A tyrosine on a strand of the target, a DUF4189 domain-containing protein from Acaryochloris, is the hub of this site, hydrogen-bonding to residues on different helices of a 92-residue minibinder. Every structure and every verdict on binding here comes from computation, not from experiment.

The target sequence: MFHSKISQVLIATMFSVPAVGLVGAQNALANANYGAMAYSVSTGSHGYSYDYTTPQEATNVAIRFCEKYAKTGDCKSLVVFKNGCGALARASDYSAGSGWGVDRATAESYALQSCQKYGPNCKVVSWVCTSR

The starting binder: SIENITADELIEKLEEFKEVAEEVGNENMVHAADLMIETVEENRDNVREVIRERAPGFGEEELEEMQKFAEEHGLEEMAEFLEEALEFLRSQ

Folding the sequences together gives this model.
Amino acid sequence: MFHSKISQVLIATMFSVPAVGLVGAQNALANANYGAMAYSVSTGSHGYSYDYTTPQEATNVAIRFCEKYAKTGDCKSLVVFKNGCGALARASDYSAGSGWGVDRATAESYALQSCQKYGPNCKVVSWVCTSR
Amino acid sequence: SIENITADELIEKLEEFKEVAEEVGNENMVHAADLMIETVEENRDNVREVIRERAPGFGEEELEEMQKFAEEHGLEEMAEFLEEALEFLRSQ
């Protein structure tokens, strides 16, 4: 098994701890906490993710949860962010906006501003923050 | 208690949490429950470890929001679990 160890095939895997030095730097990069939010304009459903190690995984997870709820195949990523908070706002006509920032209030403010450009009666539907 | 809870027991409480969140239209909390369920399913033998490692769905701010929701809606067992999880996290 296991693991991973792998892994490292990172050039510096010759130490007793698979995570020596370069892995520490790579773990810092791999611990850059990514989040994403996805949205279905046809249903108003959304998905989100946080604390994933890559922006691609974060995006894929957000879309997967969005499709779990929407079941339409039209979910699209609206925002990918790291080391902060993301938010999604939705208008009564299902227009939407998203944003991100260093804290919840900033992300929600940007999401509402974005949403208000496109539709009426925008409200924040969800927000998430990365742990790191 | 987080020391003794099984994956099946935690998922059962998360489904109850999710049903209440669906009933009141709190989409954020529905999603929070689903993400936590997914992580627990993927780590069935390691519930305490997913908390320690802050696996997806177990971020401190998300846990705090879920705890507030659980307390607000009388989900006593889930609120107790979330309180214990937060205490464990903060003790690390």
């Amino acid at each position: 098994m296991f693991h991973s160890k792998i892994s490292q095939v990172l050039i510096a895997t010759m130490f007793s701890v698979p995570a020596v030095g370069l892995v520490g730097a790579q773990n810092a990069l791999a611990n850059a906490n990514y989040g994403a939010m996805a949205y279905s304009v046809s249903t108003g459903s959304h998905g989100y993710s946080y604390d994933y190690t890559t922006p691609q995984e974060a995006t894929n997870v957000a879309i997967r949860f969005c499709e779990k709820y929407a079941k339409t195949g039209d979910c699209k990523s609206l925002v990918v962010f790291k080391n902060g908070c993301g938010a999604l706002a939705r208008a009564s006509d299902y227009s939407a906006g998203s944003g991100w920032g260093v804290d919840r209030a900033t992300a929600e403010s940007y999401a509402l501003q974005s949403c208000q450009k496109y539709g009426p009666n925008c409200k924040v539907v969800s927000w998430v923050c990365t742990s790191r | 208690s987080i020391e003794n809870i099984t994956a099946d027991e935690l998922i059962e409480k998360l489904e109850e949490f999710k049903e209440v969140a669906e009933e009141v239209g709190n989409e954020n909390m529905v999603h929070a429950a689903d993400l936590m369920i997914e992580t627990v399913e993927e780590n069935r033998d390691n519930v305490r470890e997913v908390i320690r490692e802050r696996a997806p769905g177990f971020g401190e701010e998300e846990l705090e929001e879920m705890q507030k929701f659980a307390e607000e809606h009388g989900l006593e067992e889930m609120a107790e679990f979330l309180e214990e999880a937060l205490e464990f996290l903060r003790s690390q």

That tyrosine is Y48. Around it the target offers the aromatic rings of Y50, Y52, F65, Y69 and W127, and the positive charges of R64, K68, R90 and R104. The binder meets them mainly with helix 2, helix 4 and the loop before helix 4. Each round makes swaps in the parent sequence, the best binder so far, and is judged against it.

Round 1 swaps N to Q at position 28, E to R at position 53 and Q to E at position 67. N28, in helix 2, hydrogen-bonds to target Y48 and the W127 backbone and rests against S126; the others have no lasting contact. The modelled interaction gets much weaker, with no reliable placement for the binder. Position 28 is the natural suspect, though this round cannot isolate it.

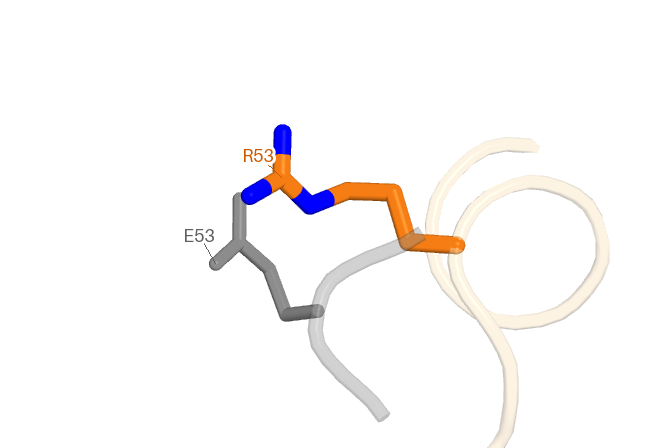
E to R at position 53 on the parent's pose, old side chain gray and new orange; target residues, blue in close-ups, are too distant to appear. Here and below, any dashes link polar atoms that lie close in one sampled model; only those that persist from model to model count as bonds in the text.

Round 2 swaps E to K at position 27, D to N at position 34 and G to I at position 57. E27 forms a salt bridge with target R90, D34 hydrogen-bonds to target Y69, and the G57 backbone bonds to target Y50. The set is computed to be highly unfavorable. No dependable pose emerges; lysine may repel R90, and branched isoleucine may strain the loop.

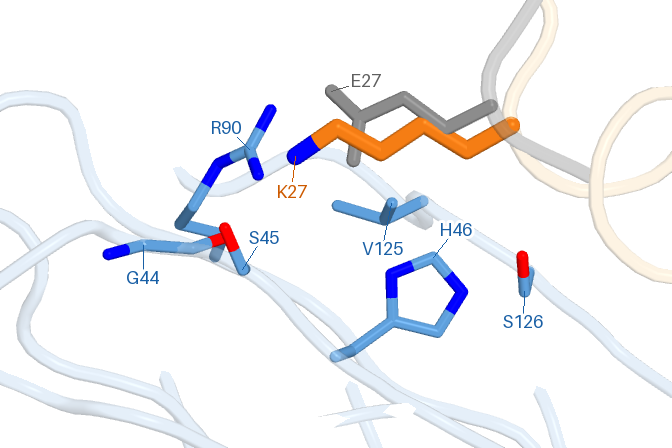
E to K at position 27, overlaid near target H46, R90 and V125.

Round 3 swaps E to A at position 27, L to F at position 35 and P to D at position 56. E27 pairs with target R90, L35 lies against target Y50 and F65, and P56 against target Y52. This is predicted to diminish binding sharply, leaving the pose uncertain. Lost charge pairing, crowding or poorer ring packing could each contribute.

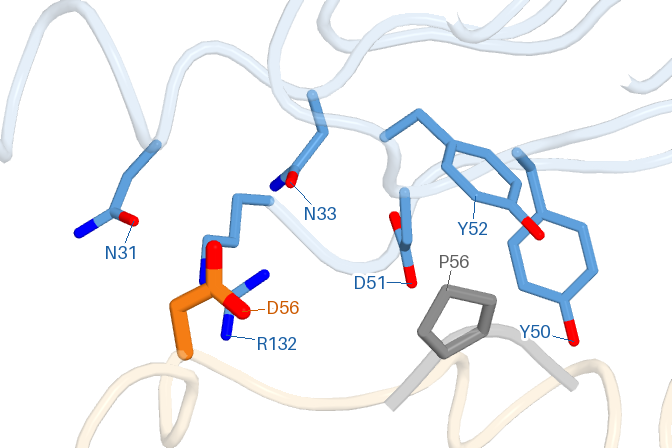
P to D at position 56, overlaid near target Y50, D51 and Y52.

Round 4 swaps only N to Q at position 28, lengthening the amide that meets target Y48, S126 and W127. The modelled interaction gets far weaker, and the binder finds no convincing position. In this sequence, one extra methylene is apparently hard to accommodate.

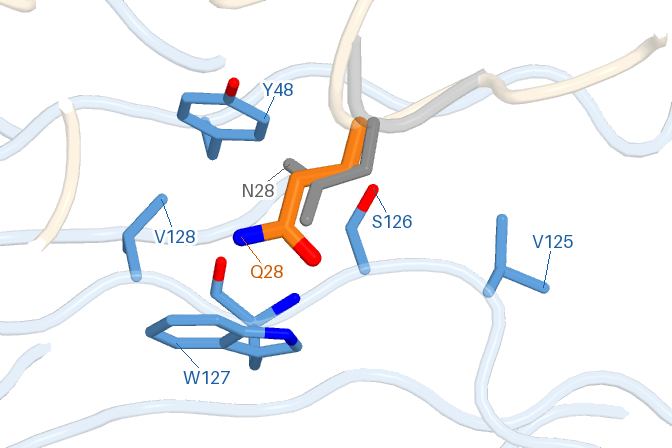
N to Q at position 28, overlaid near target Y48, S126 and W127.

Round 5 swaps E to D at position 53, E to K at position 61 and E to L at position 62. E53 has no steady partner; in helix 4, E61 touches target C129, while E62 hydrogen-bonds to target Y48 and leans on Y50. The combination is predicted to boost binding and becomes the parent sequence. D53 stays unengaged, K61 reaches target W127 as well as C129, and L62 nestles against both tyrosines. Binder E27 and H31 also pick up target H46. Leucine plausibly suits these rings better than a carboxylate, which is costly to strip of water, but no single swap can claim the gain.

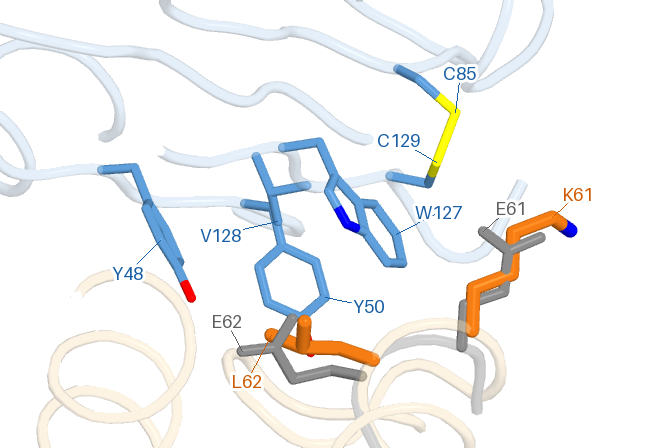
E to L at position 62 and E to K at position 61, with target Y48, Y50, W127 and C129.

Round 6 swaps R to E at position 54, a loop residue that now touches target S131. The charge reversal is computed to be strongly unfavorable. No trustworthy pose remains, which that modest contact hardly explains.

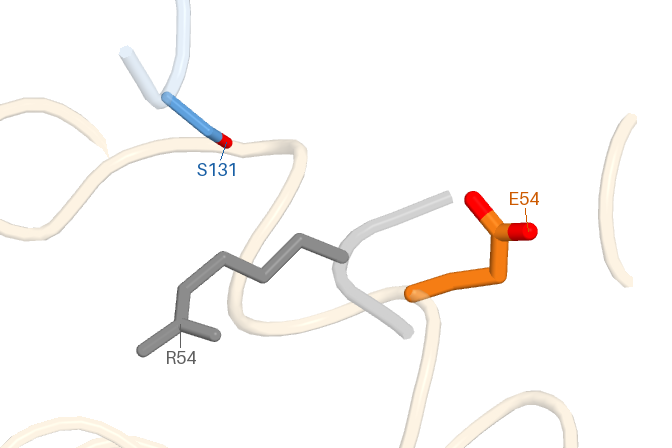
R to E at position 54, overlaid near target S131.

Round 7 swaps N to K at position 28, where asparagine still meets target Y48, S126 and W127. The modelled interaction gets much weaker. K28 keeps the hydrogen bonds involving backbone atoms, but loses S126 and trades its side-chain bond to Y48 for packing. A positive charge may be poorly tolerated where a neutral amide sat.

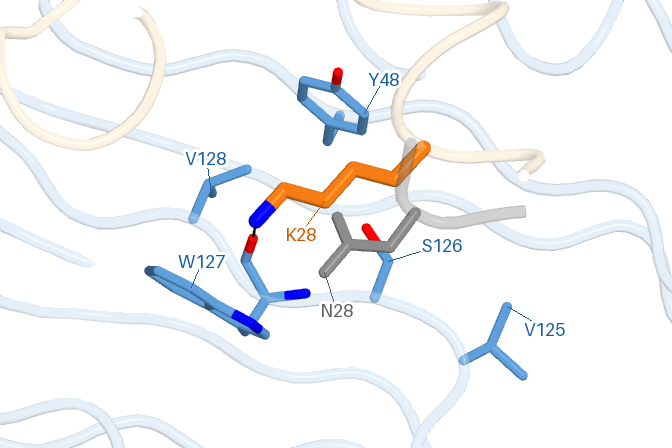
N to K at position 28, with target Y48, S126 and W127.

Round 8 swaps R to I at position 54, beside target S131. Binding is predicted to diminish greatly, and the placement is unresolved. Since both acidic and hydrophobic replacements fare badly, arginine's charge or reach may support the loop.

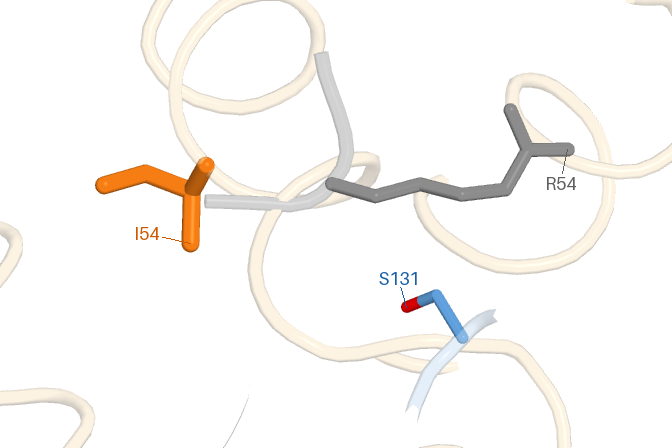
R to I at position 54, overlaid near target S131.

Round 9 swaps E to Y at position 38, in helix 2, where glutamate forms a salt bridge with target R64 and touches F65. The change is computed to be very unfavorable. Y38 still touches both and hydrogen-bonds to R64, but the binder shifts: L35 and P56 leave target Y52, and G59 loses its bond to target Y50. A bulky neutral ring seems a poor substitute for the charge pair.

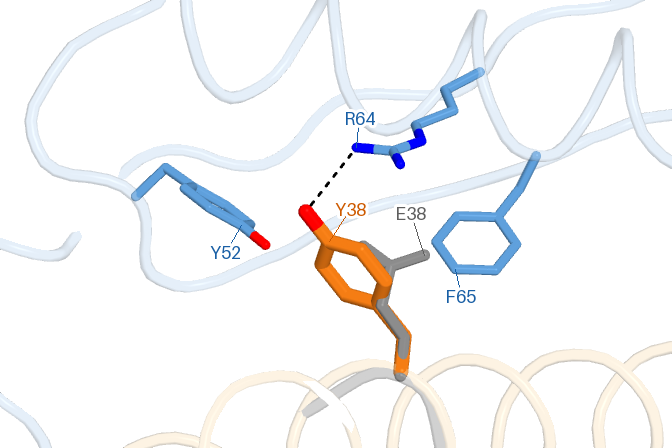
E to Y at position 38, with the old binder overlaid on the new pose near target Y52, R64 and F65.

Round 10 swaps N to G at position 28, D to E at position 34 and G to A at position 59. N28 bonds to target Y48 and W127, D34 to target K68 and Y69, and the G59 backbone to target Y50. The modelled interaction gets far weaker, without a settled pose. Glycine removes the amide and may loosen helix 2, while the larger residues may crowd their neighbors.

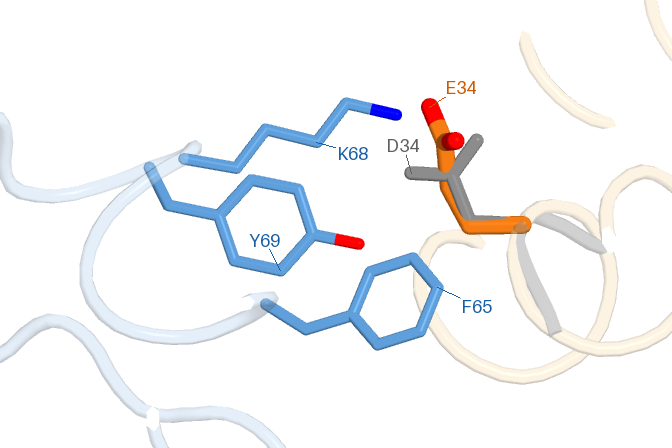
D to E at position 34, overlaid near target F65, K68 and Y69.

Round 11 swaps F to I at position 58, whose backbone hydrogen-bonds to target Y50. This is predicted to diminish binding substantially. I58 only grazes target Y50, D51 and S131, while binder L35 loses target Y52 and binder L62 loses target Y48. The phenylalanine ring may brace the loop so that its backbone faces the target.

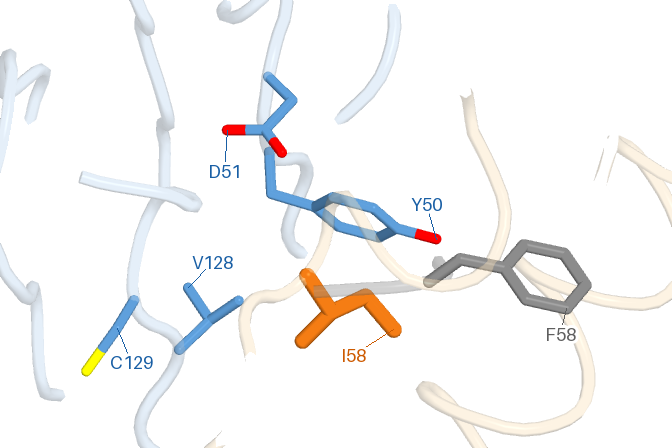
F to I at position 58, with the old binder overlaid on the new pose near target Y50 and D51.

Round 12 swaps E to Q at position 27, H to A at position 31 and E to A at position 65. The glutamates pair with target R90 and R104, and H31 lies across target H46, G47, Y48 and Y69. The result is computed to be deeply unfavorable, with no credible pose. Removing the charges and the ring together probably strips away too much.

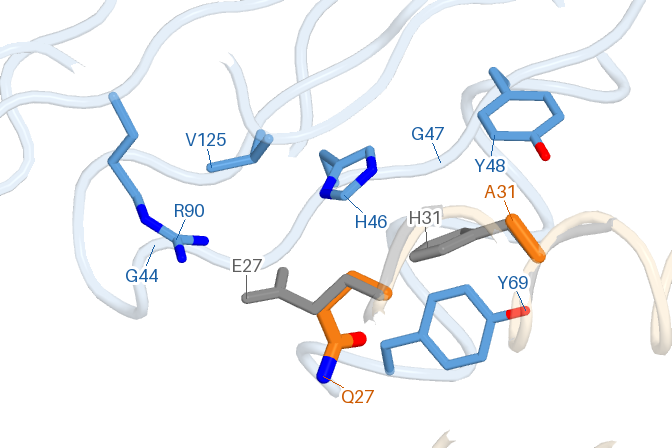
H to A at position 31 and E to Q at position 27, overlaid near target H46, Y48, Y69 and R90.

Round 13 swaps N to W at position 28, H to V at position 31 and L to R at position 35. N28 and H31 meet target Y48, and L35 rests on target Y50 and Y52. The modelled interaction gets much weaker, and no clear arrangement appears. This face of helix 2 likely cannot absorb so much change in shape and charge.

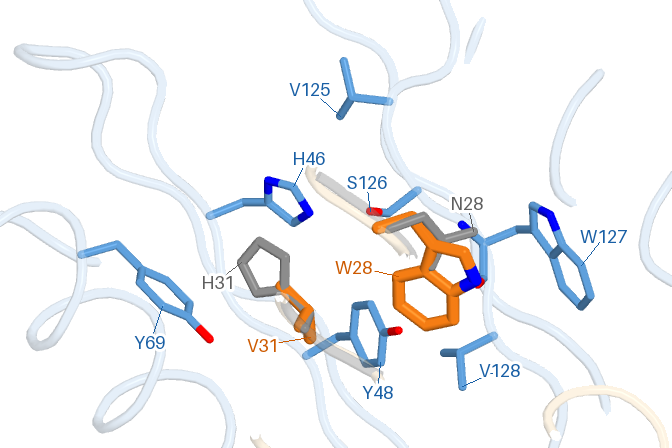
N to W at position 28 and H to V at position 31, overlaid near target Y48, Y69 and W127.

Round 14 swaps N to K at position 28, H to W at position 31 and L to K at position 62, all neighbors of target Y48. These are predicted to diminish binding severely, leaving no reliable pose. K28 is already costly alone; tryptophan's bulk and another charge among the rings may add to that.

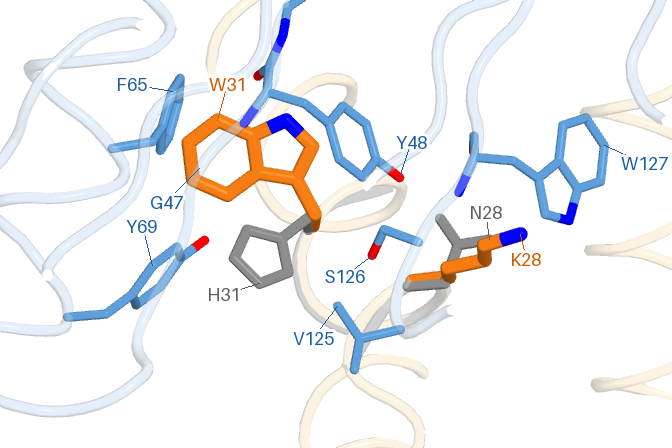
H to W at position 31 and N to K at position 28, overlaid near target Y48, F65 and W127.

Round 15 swaps N to Q at position 28, where the parent sequence's asparagine contacts target Y48, S126 and W127. The modelled interaction gets stronger, and the swap is carried forward. Q28 gives up the side-chain bond to Y48 but keeps the other contacts and adds packing against W127. Binder H31 leaves target H46 and regains F65 and the Y48 backbone. This same swap is very costly in round 4, so its effect seems to depend on the round 5 changes, perhaps because K61 and L62 touch the same target rings.

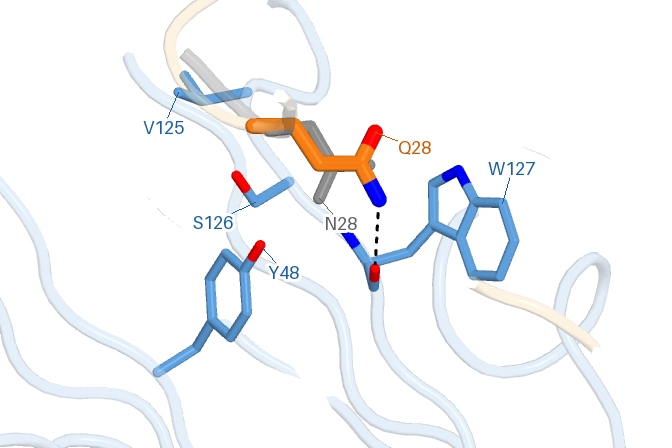
N to Q at position 28, with target Y48, S126 and W127.

Round 16 swaps V to L at position 30, E to D at position 38 and E to D at position 65. V30 brushes target Y69, and the glutamates pair with target R64 and R104. The set is computed to be highly unfavorable, and its pose is uncertain. Aspartate may be too short to reach the arginines, though the larger leucine could also interfere.

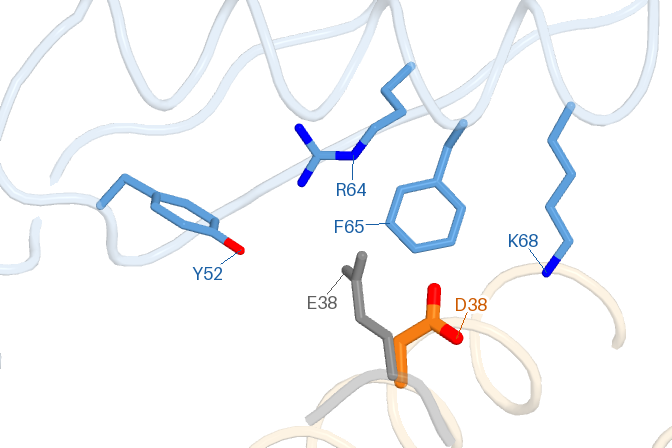
E to D at position 38, with target Y52, R64, F65 and K68.

The best design comes from round 15 and carries Q28, D53, K61 and L62. Its interface is confidently modelled, and its predicted binding is far stronger than the starting binder's.

Its sequence: SIENITADELIEKLEEFKEVAEEVGNEQMVHAADLMIETVEENRDNVREVIRDRAPGFGEKLLEEMQKFAEEHGLEEMAEFLEEALEFLRSQ

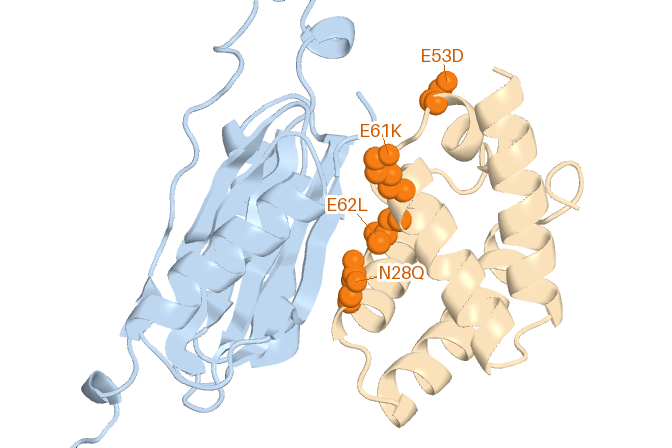
The final complex, target pale blue and binder pale orange, with side chains that differ from the start as orange spheres.

The predictions favor a binder that covers the target's rings and meets its arginines with acids. On helix 2, that means a neutral amide at 28, with glutamine preferred only alongside D53, K61 and L62. H31, L35 and L62 cover the region around target Y48, Y50 and F65, and D34 bonds to target Y69. Glutamates at 27, 38 and 65 pair with target R90, R64 and R104, though only position 38 is tested alone. In the loop, the predictions favor keeping R54, F58 and the flanking glycines, with the backbone at 57 to 59 holding target Y50. They argue against lysine at 28, tyrosine at 38 and, less certainly, shortened acids or added bulk and charge against the aromatic center.